Scientist: The target is a bacterial ESAT-6-like protein, and the binder is a 94-residue minibinder.

Target sequence: MPDVKMNYGSMEQMEKAFNKAHSQVEDSMREMKKLAQMMGDGALVGMGGDAFKAAIEQKLMKRMKVLSEKMKELEQDVRGAVQATRDGVSTAQSRFK

Starting binder: MLKVIKKLKKKFEKKLKKAKDPKEIIKILIMLKFLEVVDIKLSLIKAYSKLISKKKAKKAFKEIKKSLKIVLKMLGFDDDVDVDYDELEKEVFN

A model of the two together, with the target as the first chain:
Amino acid sequence: MPDVKMNYGSMEQMEKAFNKAHSQVEDSMREMKKLAQMMGDGALVGMGGDAFKAAIEQKLMKRMKVLSEKMKELEQDVRGAVQATRDGVSTAQSRFK
Amino acid sequence: MLKVIKKLKKKFEKKLKKAKDPKEIIKILIMLKFLEVVDIKLSLIKAYSKLISKKKAKKAFKEIKKSLKIVLKMLGFDDDVDVDYDELEKEVFN
């Protein structure tokens, strides 16, 4: 069972994991932005909340975008590997080593 | 869940129970959500490293490590917690 890493099923499972993770990350990003906006809403503004909201929107969301772009690169590599395996080329070559 | 991330989440969960200042509470909640994102992305990188490319996975890990340091500092937690980044890297790539 040590060869599961390179089989077709493992790559498809990883593609599905990337797709699910995309949705989970988007939800978490939306929640973080909502929390930052609470700092800028009336009750908290006078406690330095507006400066904190600005820092969150400027720096945190930029970091999340950078991370999303990096993960998209990896996701595209996974998608390409799954397509190549469906075309049968890499599977046939792997089996006859 | 990666052990280093689990330990960090537990530390912030304890901080959340003790926190009384609304601003501090919001910072901790943001940090906990960010750690969820970090854990998800590192787990994907770990699988990617084993199946596709360790080199590209290490580049992505460096960006996540940088982002974690920046967010900890931005939220004011960089002196409160000591993250074992070497152990985190071992967890992802071993």
């Amino acid at each position: 069972m040590p060869d599961v890493k390179m089989n077709y099923g493992s790559m498809e499972q990883m593609e599905k994991a990337f797709n699910k993770a995309h949705s989970q990350v988007e939800d978490s990003m939306r929640e973080m932005k909502k929390l930052a906006q609470m700092m800028g809403d009336g009750a908290l503004v006078g406690m330095g909340g507006d400066a904190f909201k600005a820092a969150i929107e400027q720096k945190l969301m930029k970091r999340m975008k950078v991370l999303s772009e990096k993960m998209k690169e990896l996701e595209q590599d996974v998608r390409g590997a799954v397509q190549a395996t469906r075309d049968g080329v890499s599977t046939a070559q792997s089996r006859f080593k | 869940m990666l052990k280093v991330i689990k330990k960090l989440k537990k530390k912030f969960e304890k901080k959340l129970k003790k926190a009384k200042d609304p601003k501090e509470i919001i910072k901790i909640l943001i940090m906990l959500k960010f750690l969820e994102v970090v854990d998800i992305k590192l787990s994907l990188i770990k699988a990617y490293s084993k199946l596709i490319s360790k080199k590209k996975a290490k580049k992505a890990f460096k960006e996540i490590k940088k982002s974690l340091k920046i967010v900890l500092k931005m939220l004011g937690f960089d002196d409160d917690v000591d993250v074992d980044y070497d152990e985190l890297e071992k967890e992802v790539f071993n």

What is the site like?

Colleague: It is a long, mostly helical surface, rich in methionine and leucine, with charged residues such as Glu31, Arg63 and Asp77. The binder lays its second and third helices along it. All structures and binding effects here are computed, and none is measured.

Scientist: The first round mutates the binder with K23G and M74R. What happens?

Colleague: It is predicted to bind worse, with no reliable pose. In the baseline, binder Lys23 touches target Met39 and hydrogen-bonds to the Met47 backbone, while binder Met74 rests against target Ile56, Lys59 and Leu60. Glycine removes a side chain and arginine brings charge to a largely oily patch, so either could be responsible.

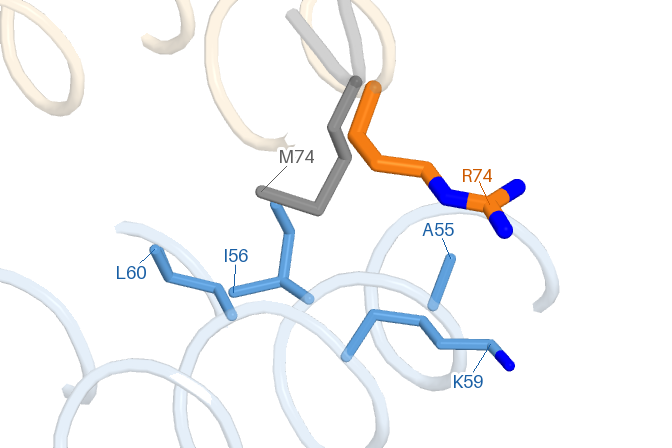
M74R near target Ile56, Lys59 and Leu60, with the old side chain gray, the new one orange and target residues blue. These views use one predicted model apiece and draw its polar contacts as dashes; some don't hold up in repeat predictions, and the text doesn't count them.

Scientist: How about E36M, K50M and I70F?

Colleague: The score is essentially unchanged, so the baseline stays. Binder position 36 only grazes target Ser28 and position 50 has no stable partner, leaving the methionines little to bury. Phe70 trades target Arg63 for Lys59.

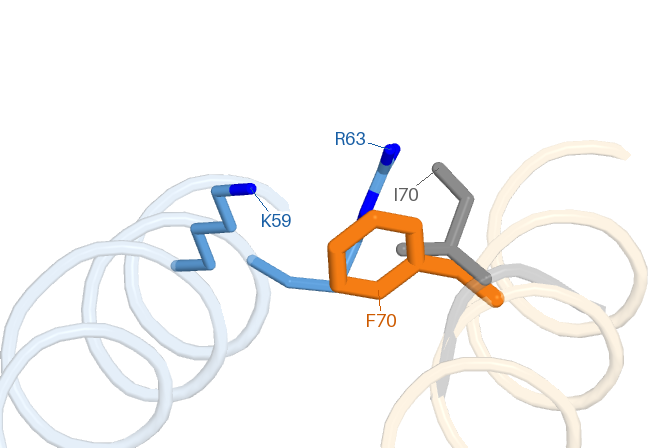
I70F with target Lys59 and Arg63.

Scientist: And V37W, S67D and L75F?

Colleague: These are computed to be unfavorable, and the docking becomes uncertain. Binder Val37 sits against target Val25 and Met64, where tryptophan may be too bulky. The other mutations alter a hydrogen-bond partner of target Arg63 and a contact with Phe52, so the blame can't be assigned.

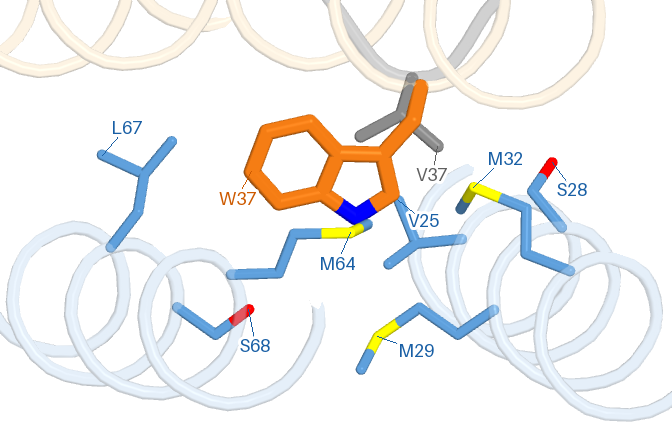
V37W among target Val25, Met32, Met64 and Leu67.

Scientist: What do Y48R and L51K do?

Colleague: The pair is inferior by the score and yields no dependable complex. Binder Tyr48 lies against target Leu74 and hydrogen-bonds to Asp77, and binder Leu51 meets target Met6 and Met14. Two positive charges probably suit those nonpolar neighbors poorly.

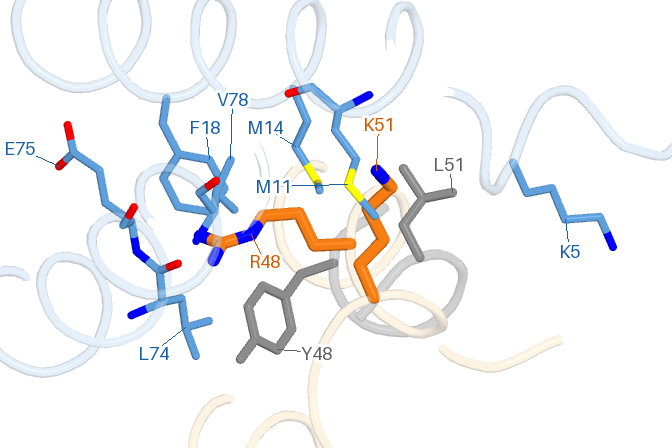
L51K and Y48R, laid onto the earlier design's pose, near target Met14, Leu74 and Val78.

Scientist: Next come L44M and K66F.

Colleague: Predicted binding stays about level. Binder Met44 keeps the leucine's contacts with target Phe18 and Met71, swapping Ala17 for Ala21. Phe66 removes a like charge beside target Arg63 and leans on that residue, without a net benefit.

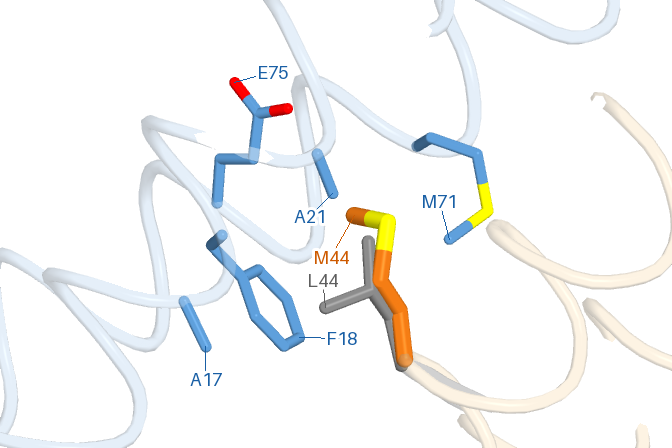
L44M with target Ala17, Phe18, Ala21 and Met71.

Scientist: What about K27I, L44Y and S67N?

Colleague: That variant is predicted to bind worse, and its placement is unclear. Tyrosine may crowd binder Leu44's spot by target Ala17, Phe18 and Met71. But binder Lys27, touching target Phe52, and binder Ser67, bonded to target Arg63, change too.

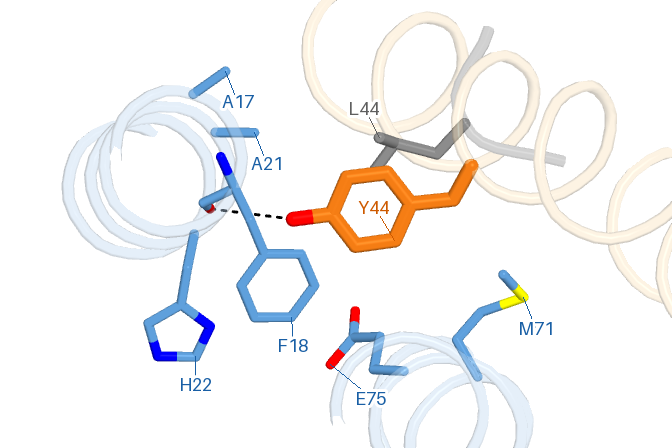
L44Y beside target Ala17, Phe18 and Met71.

Scientist: What comes of L29K and K41L?

Colleague: The design is predicted to bind far better and becomes the baseline. Binder Lys41 lay among target Val25, Leu67 and Met71, hydrogen-bonding to the Leu67 backbone. Leucine gives up that bond but still meets Leu67 and Met71, plausibly avoiding the cost of stripping water from a charge. Binder Phe34 now reaches target Leu67 too, while Lys29 keeps its predecessor's contact with target Leu35. K41L is the likelier cause, though it isn't isolated.

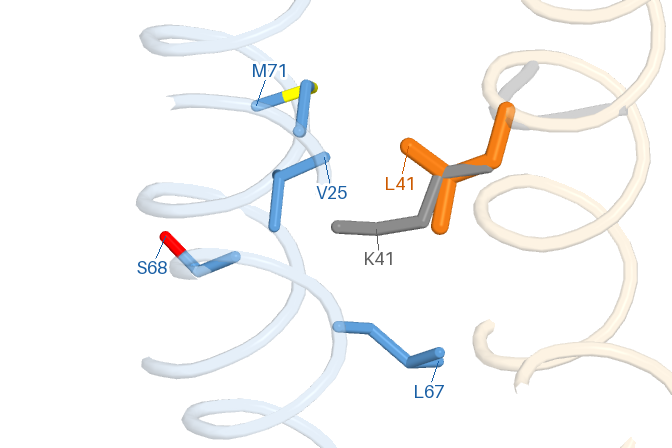
K41L with target Val25, Leu67 and Met71.

Scientist: From there, I30E, F34M and L44T?

Colleague: They are computed to be strongly unfavorable, and the pose shifts. Binder Ile30 nestled among target Met32, Leu35 and Phe52, whereas glutamate ends up by the like-charged Glu31. Binder Met34 lacks the phenylalanine's contact with target Leu67, and Thr44 puts a polar group by target Phe18. Each could weaken the hydrophobic seam.

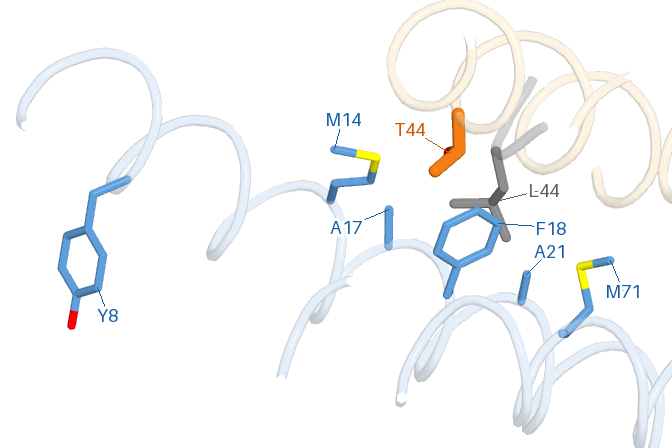
L44T near target Met14, Ala17 and Phe18.

Scientist: How do K27I and A60S fare?

Colleague: The score hardly moves. Binder position 27 still touches target Phe52, and position 60 still touches target Lys70. Binder Lys56 gains a salt bridge to target Glu73, but Met74 loses target Ile56. K27I looks tolerable here, which casts suspicion on its earlier companions, L44Y and S67N.

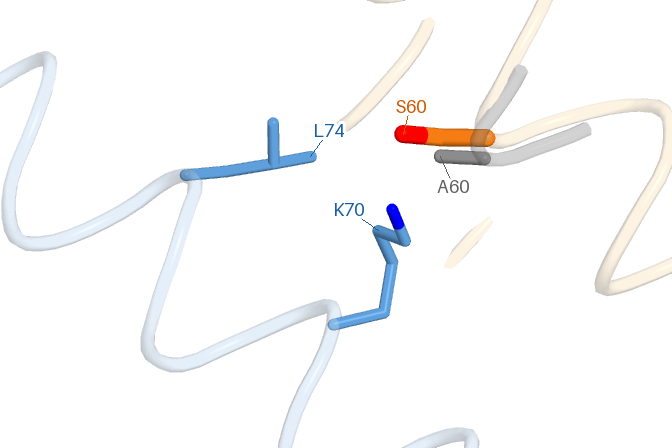
A60S with target Lys70 and Leu74.

Scientist: And I52R with I64V?

Colleague: This pair is superior by the score and is carried forward. Binder Ile52 touched target Met14 and Val78. Arginine instead lies along Met11 and forms a salt bridge with Asp77, so its long chain seems to supply both nonpolar contact and a complementary charge. Binder Val64 also meets target Leu67, which isoleucine only brushed, so either mutation may contribute.

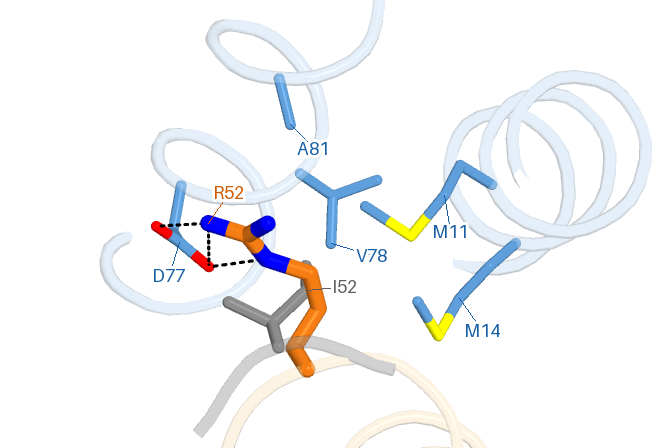
I52R among target Met11, Met14, Asp77 and Val78.

Scientist: What is the result of I26K and L51I?

Colleague: The variant is predicted to bind much worse. Binder Ile26 contacted target Leu35, Met38 and Met39, but lysine retains only Met38. Nearby, binder positions 27 and 30 lose target Phe52, and 29 loses Leu35, suggesting that the charge loosens this end. Binder Ile51 also moves from target Ser10 and Met14 to Met11.

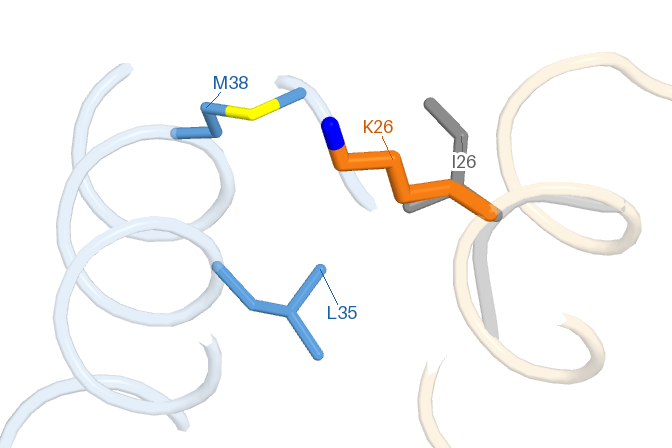
I26K by target Leu35 and Met38, with the old binder laid onto the new pose.

Scientist: Then F34Y and Y48R?

Colleague: By the score, they are far inferior. Binder Tyr34 keeps target Met64 and Leu67, though it brings a hydroxyl to oily surroundings. Binder Arg48 makes a salt bridge with target Asp77 but gives up the ring's contacts with Met14, Leu74 and Val78. Both variants carrying Y48R do worse, which suggests that a charge pair can't replace that packing.

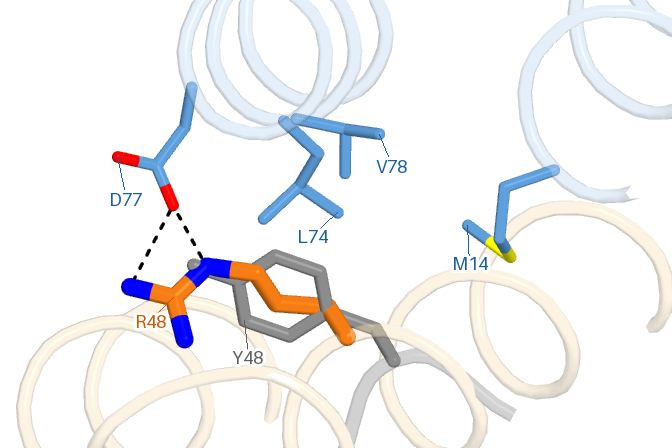
Y48R with target Met14, Leu74, Asp77 and Val78.

Scientist: What about D39N and L51G?

Colleague: They are computed to be roughly neutral. Binder position 39 has no lasting target contact. Gly51 gives up leucine's hold on target Ser10 and Met14 and only skims Met6 and Met11. That side chain seems dispensable, pointing toward I26K and Y48R as the main problems in the earlier pairs that changed Leu51.

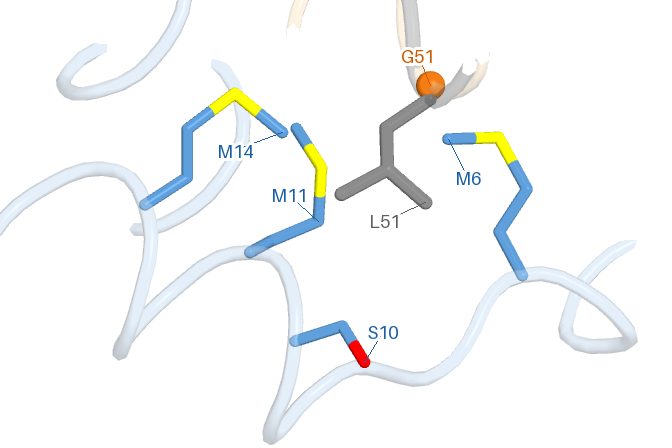
L51G near target Met6, Ser10, Met11 and Met14.

Scientist: And L41V with V64Y?

Colleague: Predicted binding is about the same. Binder Val41 keeps target Met71 but loses Leu67, while binder Tyr64 touches that Leu67 and hydrogen-bonds to its backbone. The two might offset each other, and position 41 remains nonpolar.

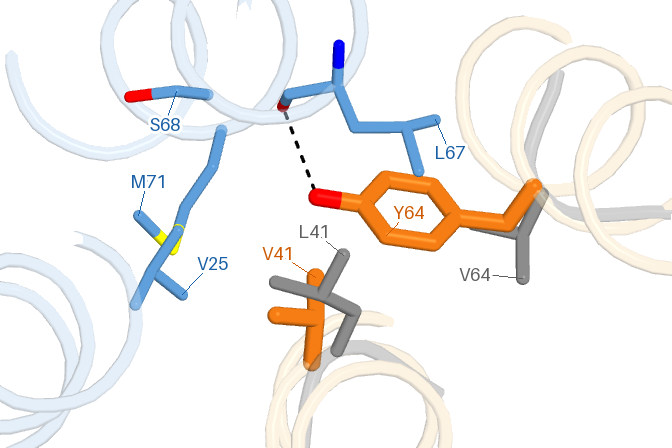
L41V and V64Y with target Val25, Leu67 and Met71.

Scientist: How about K23E and V64L?

Colleague: The score is much as before. Binder Glu23 touches target Met39 as lysine did, so the sign of the charge seems unimportant. Binder Leu64 maintains the contact with target Leu67.

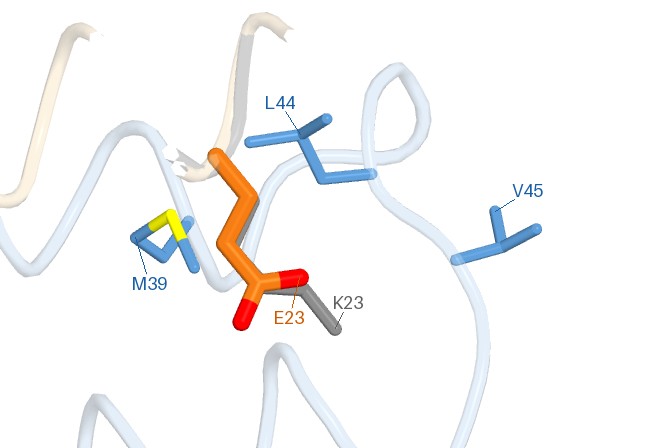
K23E beside target Met39, Leu44 and Val45.

Scientist: What do K33R and L44W give?

Colleague: The combination is computed to be unfavorable. Binder Arg33 keeps target Glu31 and Met32 but loses Ser28. Binder Trp44 retains target Ala17 and Phe18, adds Met14, Leu74 and Val78, and hydrogen-bonds to the Met14 backbone. These richer contacts don't explain the decline, though the large ring may fit with strain.

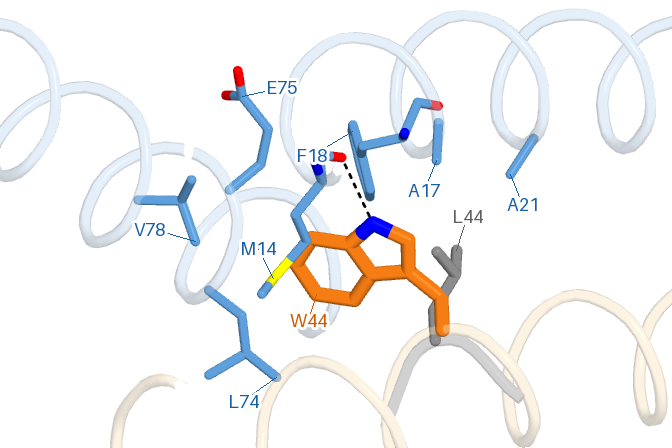
L44W among target Met14, Ala17, Phe18, Leu74 and Val78.

Scientist: Next are K33I, A47P and L68I.

Colleague: They leave the score about even. Binder Ile33 meets target Ser28, Glu31 and Met32, as lysine did, and position 68 stays out of steady contact. Binder Pro47 sits closer to target Met14, although proline can disturb a helix. Elsewhere, binder Ile30 loses target Met32 and Phe34 loses target Leu67.

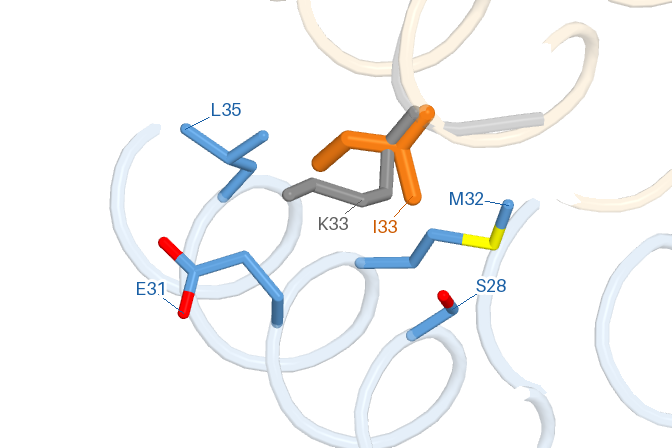
K33I with target Ser28, Glu31, Met32 and Leu35.

Scientist: And E24K, K33I and K90D?

Colleague: This design is predicted to bind better and becomes the baseline. Binder Ile33 rests on target Ser28 and Met32, leaving Glu31, and binder Phe34 picks up target Met32 as Ile30 loses it. Positions 24 and 90 have no regular target contact. Since K33I brought no gain with other partners, the contacts don't settle the cause. The distant charges may help, or the previous round's other mutations may have masked a benefit.

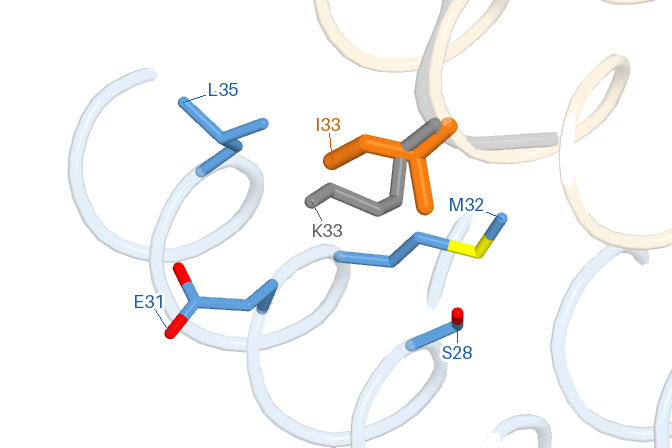
K33I near target Ser28, Glu31, Met32 and Leu35.

Scientist: What happens with P22M and F34H?

Colleague: The pair is inferior by the score. Binder Phe34 lay against target Met32, Met64 and Leu67, which the smaller, more polar histidine scarcely reaches. Binder Met22 keeps target Leu44 but loses Val45, and binder Ser67 loses its hydrogen bond to target Arg63. Poorer filling at position 34 is a plausible cause.

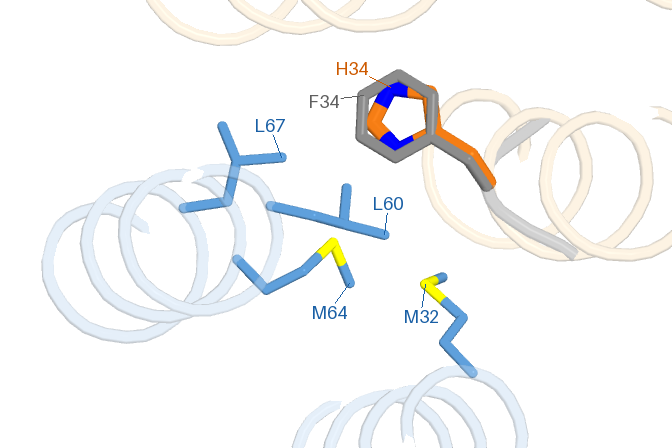
F34H with target Met32, Leu60, Met64 and Leu67.

Scientist: Which design is best overall?

Colleague: The one carrying E24K, L29K, K33I, K41L, I52R, I64V and K90D. It is predicted to bind far better than the start, with a confidently modelled interface.

Final binder: MLKVIKKLKKKFEKKLKKAKDPKKIIKIKIMLIFLEVVDILLSLIKAYSKLRSKKKAKKAFKEVKKSLKIVLKMLGFDDDVDVDYDELEDEVFN

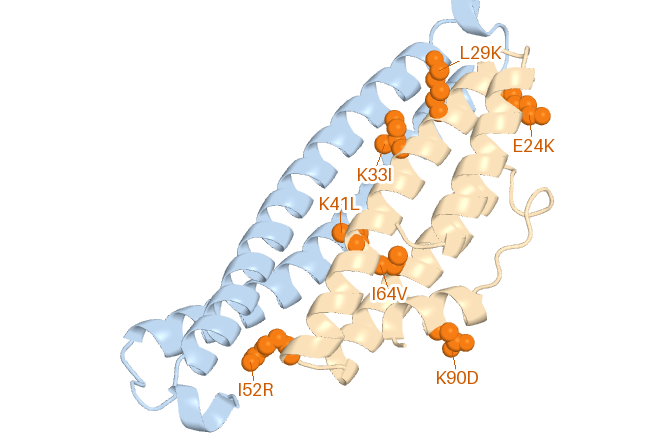
The final complex, with the target pale blue, the binder pale orange and side chains that differ from the start as orange spheres.

Scientist: So what does this target want from a binder?

Colleague: The predictions favor a hydrophobic stripe along the binder's second helix, though grouped mutations make each assignment an inference. Binder Ile26 and Ile30 cover the target patch around Leu35, Met39 and Phe52. Phe34 fills the space by target Met32, Met64 and Leu67, and medium or small nonpolar side chains suit binder positions 37, 41 and 44. Tyr48 supplies both an aromatic surface and a hydrogen bond to target Asp77.

Charge is favored where it has a partner, as with binder Arg52 and Lys56 by target Asp77, or binder Glu63 by target Arg63. Binder positions 27, 51 and 64 appear more forgiving. The predictions argue against charges at binder positions 26, 30, 41 and 48, replacing Phe34 with something smaller or more polar, and bulky rings at 37 or 44.